# Nanobody variants against an Alkalibacillus protein

The target is the AMP-binding enzyme C-terminal domain-containing protein from Alkalibacillus.

Target sequence: MQQNEQLPETYQIESLITDHEQVVDAKVITIPHPEKGELIVAWVIANDSALTKEEIVKYCDRSNDISTPNYVLFTDEFPTTPSGKIQKIRLKEKALELINE

Starting nanobody, numbered sequentially along the chain: EVQVVESGGGLVQPGGSLRLSCAASGFSSSFIVIAIGWYRQAPGNQHERVAIINRKGTTAYPDSVKGRFTISRDNAKNTGYLQMNSLKSEDTAVYYCATSLRNRYGISYRYWGQGTQVTVSS

Modelled complex:
């Protein structure tokens, strides 16, 4: 039943970003784009307010195996359901608000 | 079922110290404890994250506690600790531990303890 289960590229990008020594955690979502198909957005909990989007993108660019984020957004915490599950849909909604400004 | 239990709160004078503990249990070995965080909430305010530590030991603190609070974790015991030094009256709050877990399918959850009161008062 483990049918060549390959985690989605978003989870692979999350793992790469979280490997950065200044990143505590990351959640990656996608949003639609009329020409590009999808834009990749990384929500990052960082240990240092000086960590920049450019540093995260450059870190991801060191890997030839996965796509890099189009946007990086910083937060202190991720939204959850009442049962505690991290809600990527809420992160997507918030990203759309911020990016489409 | 997953349980998160805090201990170590109490009454302390300004300039004093307290050490909070946070123990997480009730999950299988296939779960990974991604992060342990401490949050506080005073009456009338939204909660504030005061410390977080991930599995590799990366930590984050807001400026309000940086240099005074230190988070650590014991991965073998799934336990986190918050050392609070040079306490101020502004640190008075209920302190909550939150533990983030990831299952073998990559789905993340955050579980909260019931809170422990810290009161800094002369």

All structures and binding effects here are computed rather than measured, and may be mistaken.

1. The binder's Ile52, in CDR2, rests against target Val24. Does Ile52Thr do anything to binding at all? Yes, it is predicted to weaken it, so the starting design remains the reference, the best design so far. The variant has no reliable bound pose. Threonine is smaller and more polar, and probably covers the nonpolar valine less well.

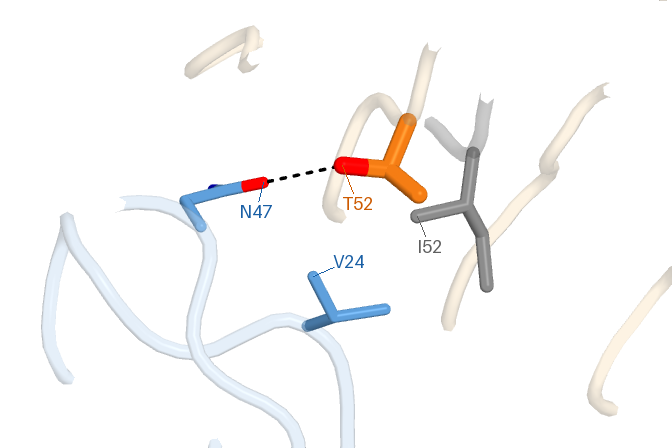
Ile52Thr beside target Val24 and Asn47, with the old side chain gray, the new one orange and target residues blue. The close-ups each come from a single predicted structure, whose polar contacts are dashed; a bond that most other predictions lack is treated as absent in the text.

2. Thr58 in CDR2 hydrogen-bonds to the backbone of target Glu21 and lies against Gln22, Val23 and Val24. With Thr58Tyr, would the nanobody become a poorer binder? Yes, a poorer one is predicted, and the edit is dropped. Its placement becomes uncertain, perhaps because a large ring cannot fit so close to the target's backbone.

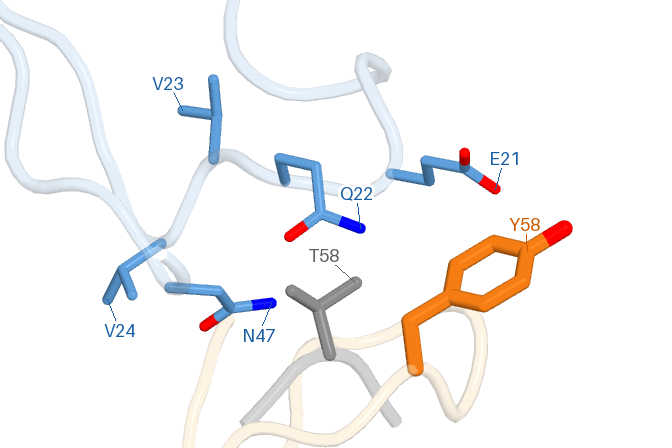
Thr58Tyr with target Glu21, Gln22, Val23, Val24 and Asn47.

3. This round pairs Thr58Asn, beside that same target stretch, with Ser108Ile in CDR3. Ser108 hydrogen-bonds to target Lys27 and meets Ile86 through packing and backbone hydrogen bonding. Is binding tighter, looser or the same? Looser, by prediction, and neither edit is kept. No dependable pose emerges. Isoleucine lacks serine's hydroxyl and asparagine lacks threonine's methyl group, so either could be responsible.

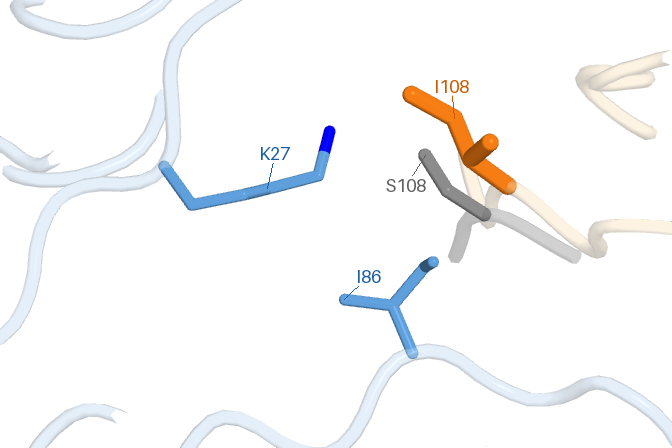
Ser108Ile, laid onto the earlier design's pose, with target Lys27 and Ile86.

4. Ile34 in CDR1 only grazes target Asp25. Does the Ile34Arg variant gain or lose affinity? It loses predicted affinity, and the reference stands. A salt bridge to the aspartate might seem plausible, but the variant cannot be placed with confidence. The site may have trouble accommodating a long, charged side chain.

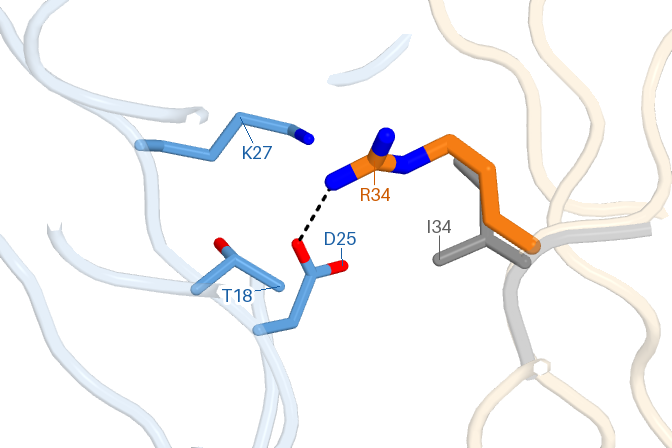
Ile34Arg with target Thr18, Asp25 and Lys27.

5. Ile52Glu puts an acid where the binder's isoleucine touches target Val24. Gain, loss or no change? A predicted loss, so isoleucine stays. The complex has no settled arrangement, probably because a carboxylate would have to shed water beside a valine that offers no polar partner.

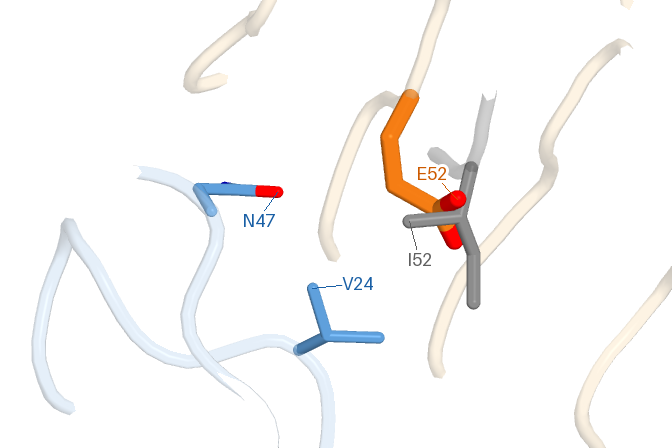
Ile52Glu with target Val24 and Asn47.

6. Lys56 in CDR2 forms a salt bridge with target Asp19 and hydrogen-bonds to its backbone. Does Lys56Asn affect binding? Yes, modelled binding weakens, and the edit is set aside. No clear pose remains. Asparagine is neutral and shorter, so it gives up the charge pairing and may not reach the backbone either.

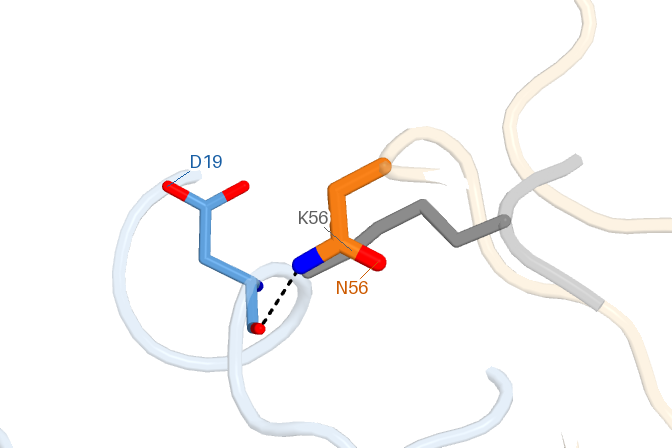
Lys56Asn with target Asp19.

7. The binder's Asn54 hydrogen-bonds to the backbone of target Val23 and Val24 and leans on Val24, while its Ser108 engages target Lys27 and Ile86. Suppose Asn54His and Ser108Asn are both present: is this a poorer binder? Yes, it is expected to be, and both are discarded. The bound geometry is uncertain. Each edit enlarges a small polar residue and could disturb its hydrogen bonds, but their effects cannot be separated.

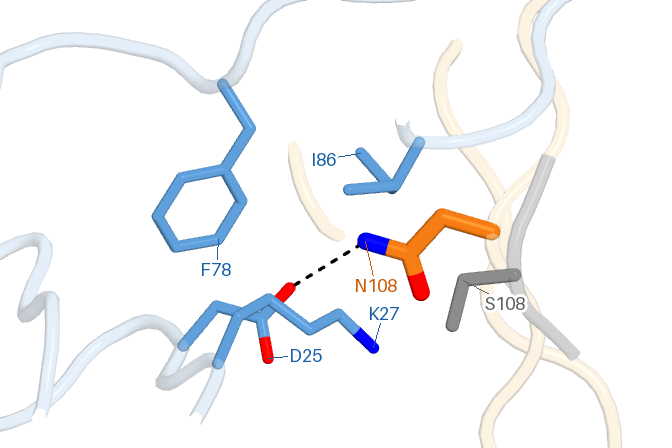
Ser108Asn with target Asp25, Lys27, Phe78 and Ile86.

8. Ile34Phe puts an aromatic ring at the CDR1 position that brushes target Asp25. What is the verdict: tighter, looser or the same? Far tighter in the prediction, and this variant becomes the reference. Phe34 lies against target Thr18 and Asp25. Elsewhere, binder Lys56 gains a hydrogen bond to the backbone of target Thr18, and binder Arg102 a salt bridge with target Asp25. The flat, uncharged ring probably fills space that isoleucine leaves open and arginine suits poorly, helping the neighboring loops settle.

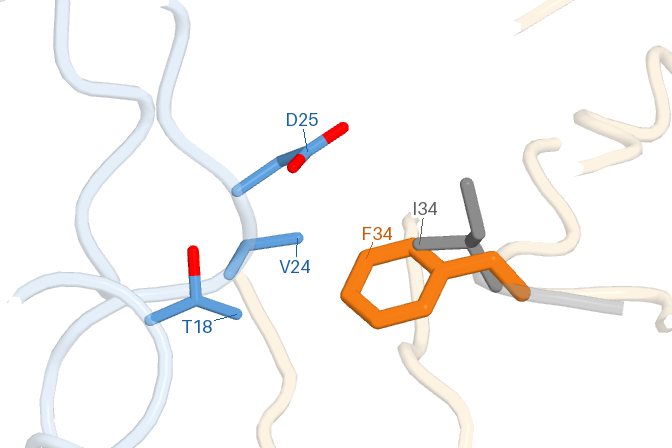
Ile34Phe with target Thr18, Val24 and Asp25.

9. Tyr109 in CDR3 lies over the target loop at Gly84 and Lys85. Does Tyr109Phe gain or lose affinity? It loses a great deal of computed affinity, so the reference keeps tyrosine. Removing just the hydroxyl leaves no trustworthy pose. A polar group on the ring may matter, though the packing contacts do not explain so large an effect.

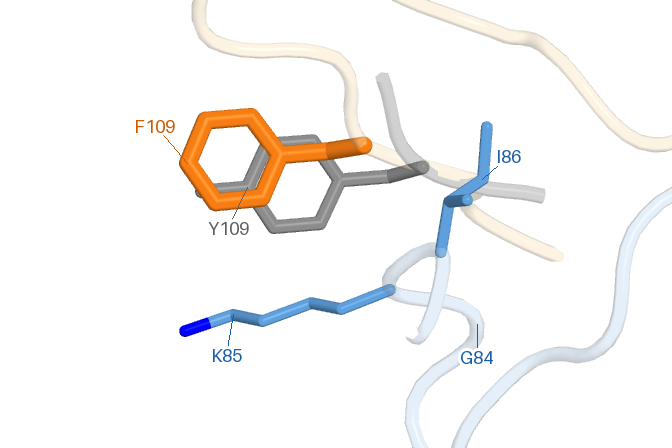
Tyr109Phe with target Gly84, Lys85 and Ile86.

10. Tyr105 in CDR3 makes glancing contact with target Leu7 and Tyr11. Gain, loss or no change from Tyr105Thr? Essentially no change is predicted, and the reference stays as it is. Thr105 still skims target Tyr11, and the ring seems to contribute little here.

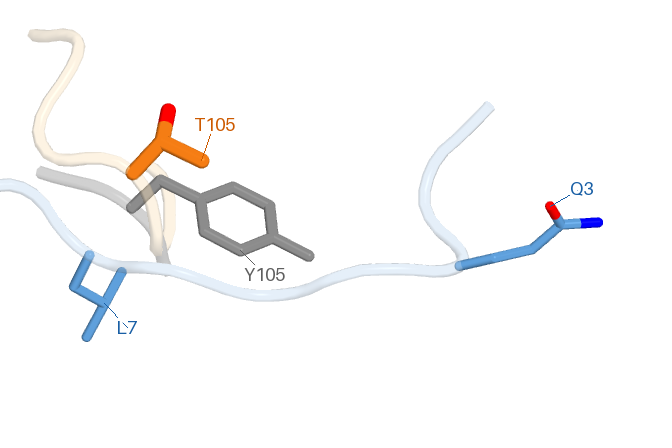
Tyr105Thr with target Gln3 and Leu7.

11. Ile52Ala trims the binder side chain on target Val24 to a methyl group. Does that do anything to binding? Yes, it greatly weakens predicted binding and is not kept. The variant finds no convincing pose. Since alanine is nonpolar too, this round and the threonine and glutamate edits together suggest that the position needs both bulk and hydrophobicity.

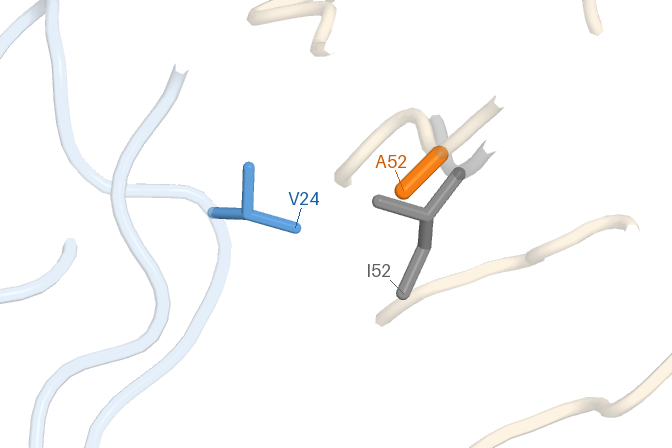
Ile52Ala with target Val24.

12. Ser100 in CDR3 has no lasting contact with the target. Would Ser100Ile make a poorer binder? No, a better one is predicted, and the edit joins Phe34 in the reference. Ile100 lightly touches target Asp25 and Ile86. The backbone of binder Gly106 gains a hydrogen bond to target Lys27, while that of binder Tyr61 loses one to target Asp48. With so little direct contact, the benefit may come partly from steadying CDR3.

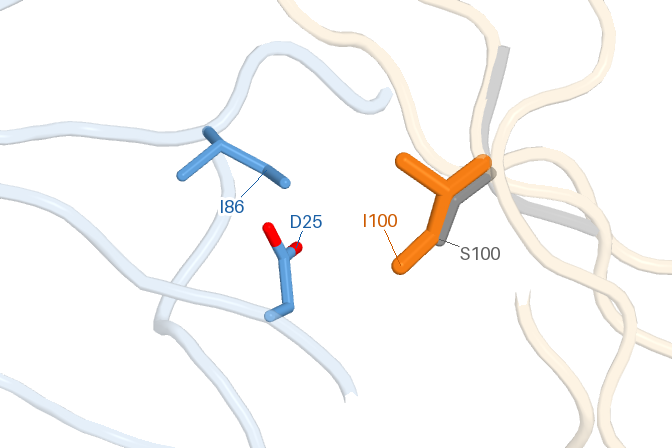
Ser100Ile with target Asp25 and Ile86.

13. Arg104Ser and Arg110Tyr come together in CDR3. Arg104 only brushes target Leu7, whereas Arg110 forms a salt bridge with target Glu77, rests on Thr80 and hydrogen-bonds to the backbones of Phe78 and Gly84. Tighter, looser or the same? Looser, as modelled, and neither edit is retained. Ser104 makes no stable contact. Tyr110 keeps the backbone bond to target Gly84 and packs against Phe78, Thr80, Gly84 and Ile86, while binder Tyr39 meets target Glu77. The added packing may not repay the lost polar contacts, although the edit at 104 could also contribute.

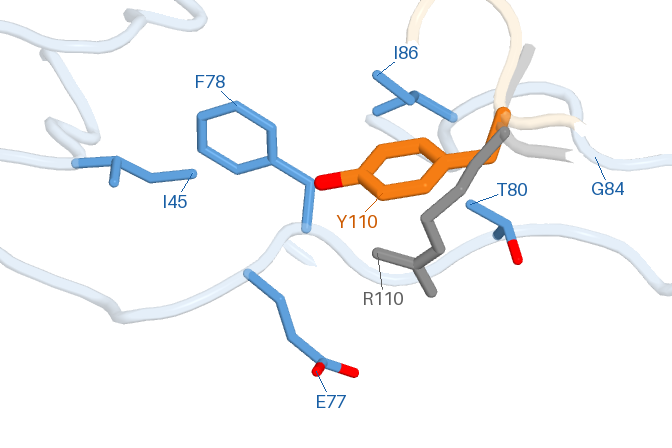
Arg110Tyr with target Ile45, Glu77, Phe78, Thr80, Gly84 and Ile86.

14. Ser108Thr adds a methyl group to the binder serine that bonds with target Lys27 and Ile86. Is affinity gained or lost? Predicted affinity falls sharply, and serine stays. Thr108 preserves the serine's contacts and adds packing against target Lys27, so the contacts do not account for the loss. One possibility is that branching strains a close fit.

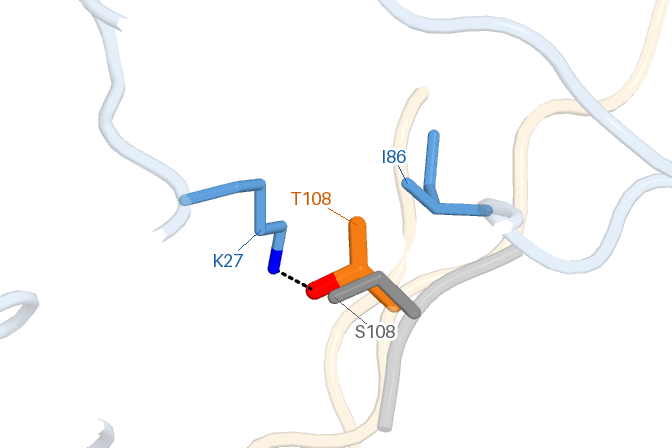
Ser108Thr with target Lys27 and Ile86.

15. Arg110Pro replaces the binder arginine that engages target Glu77, Phe78, Thr80 and Gly84. Gain, loss or no change? A large computed loss, which leaves the reference unchanged. The variant has no well-defined pose. Proline lacks both the positive charge and a backbone NH, so it probably disrupts the backbone pairing with target Gly84 as well as the salt bridge.

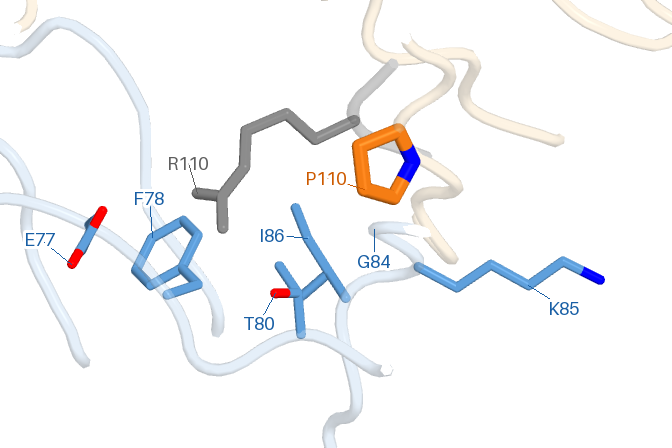
Arg110Pro with target Glu77, Phe78, Thr80, Gly84, Lys85 and Ile86.

16. In the reference, binder Ile107 just reaches target Lys85, and binder Tyr109 covers target Gly84 and Lys85. Do Ile107Asp and Tyr109Trp together alter binding? Yes, they are predicted to strengthen it, and both enter the reference. Asp107 hydrogen-bonds to target Tyr11, while Trp109 covers the same loop residues as before. Tryptophan offers a broader ring and, unlike phenylalanine, retains a hydrogen-bond donor. Either edit or both could supply the gain.

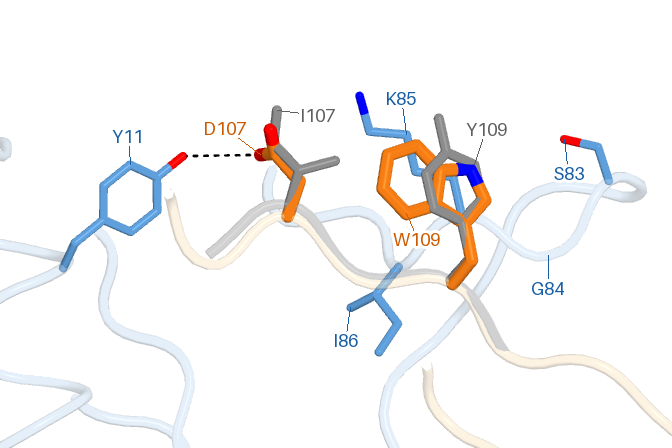
Tyr109Trp and Ile107Asp with target Tyr11, Ser83, Gly84, Lys85 and Ile86.

17. Suppose Asp107Met replaces the binder aspartate bonded to target Tyr11. Would the nanobody bind more poorly? Yes, according to the prediction, so aspartate is kept. Met107 loses the hydrogen bond and only grazes target Lys85, much as isoleucine does. Because Trp109 is unchanged, this suggests that the aspartate's polar contact is useful, though it leaves tryptophan's own contribution open.

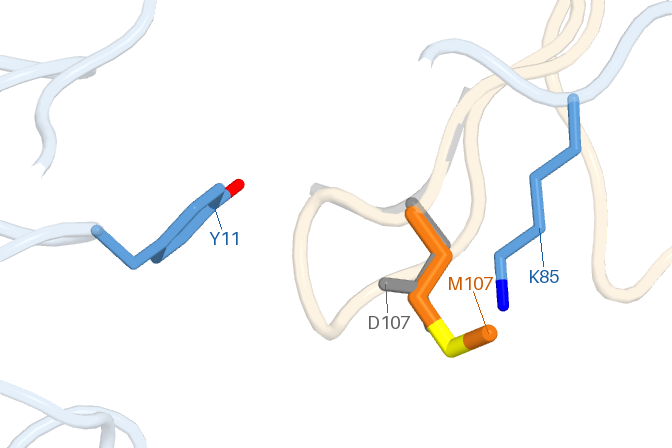
Asp107Met with target Tyr11 and Lys85.

The best design overall is the reference from round 16. It carries Ile34Phe, Ser100Ile, Ile107Asp and Tyr109Trp, and is predicted to bind far better than the start.

Final sequence: EVQVVESGGGLVQPGGSLRLSCAASGFSSSFIVFAIGWYRQAPGNQHERVAIINRKGTTAYPDSVKGRFTISRDNAKNTGYLQMNSLKSEDTAVYYCATILRNRYGDSWRYWGQGTQVTVSS

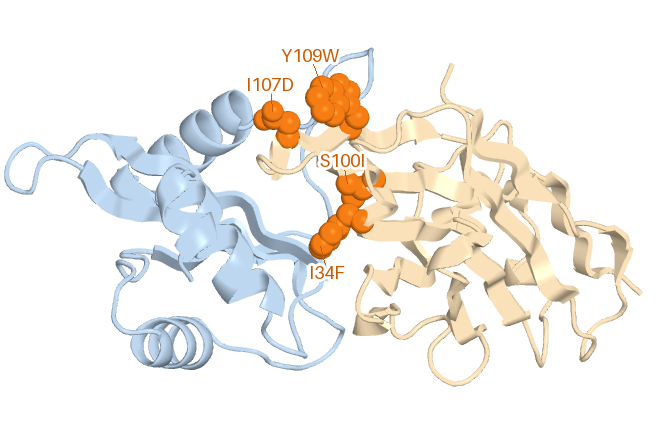
The final complex, with the target pale blue, the binder pale orange and side chains that differ from the start as orange spheres.

Around the target's Val24 and Asp25 strand, the predictions favor substantial nonpolar side chains on the binder: phenylalanine at 34 and isoleucine at 52 and 100. Beside these, they favor keeping compact, polar Asn54 and Thr58 against the target backbone, and the long, positive Lys56 near target Asp19.

In CDR3, they favor a hydrogen-bond acceptor such as aspartate at 107 for target Tyr11, and serine at 108 for target Lys27 and Ile86. Tryptophan or tyrosine at 109 suits target Gly84 and Lys85, and arginine at 110 suits target Glu77. Framework His47 and Arg49 also meet the target's acidic Glu77 and Asp76, though no edit tests them.

Binder position 105 appears tolerant of a smaller residue. The predictions disfavor small or polar residues at 52, arginine at 34, asparagine at 56, a bulky ring at 58, methionine at 107 and proline at 110. They also strongly disfavor two seemingly mild edits, adding a methyl group at 108 and removing the hydroxyl at 109.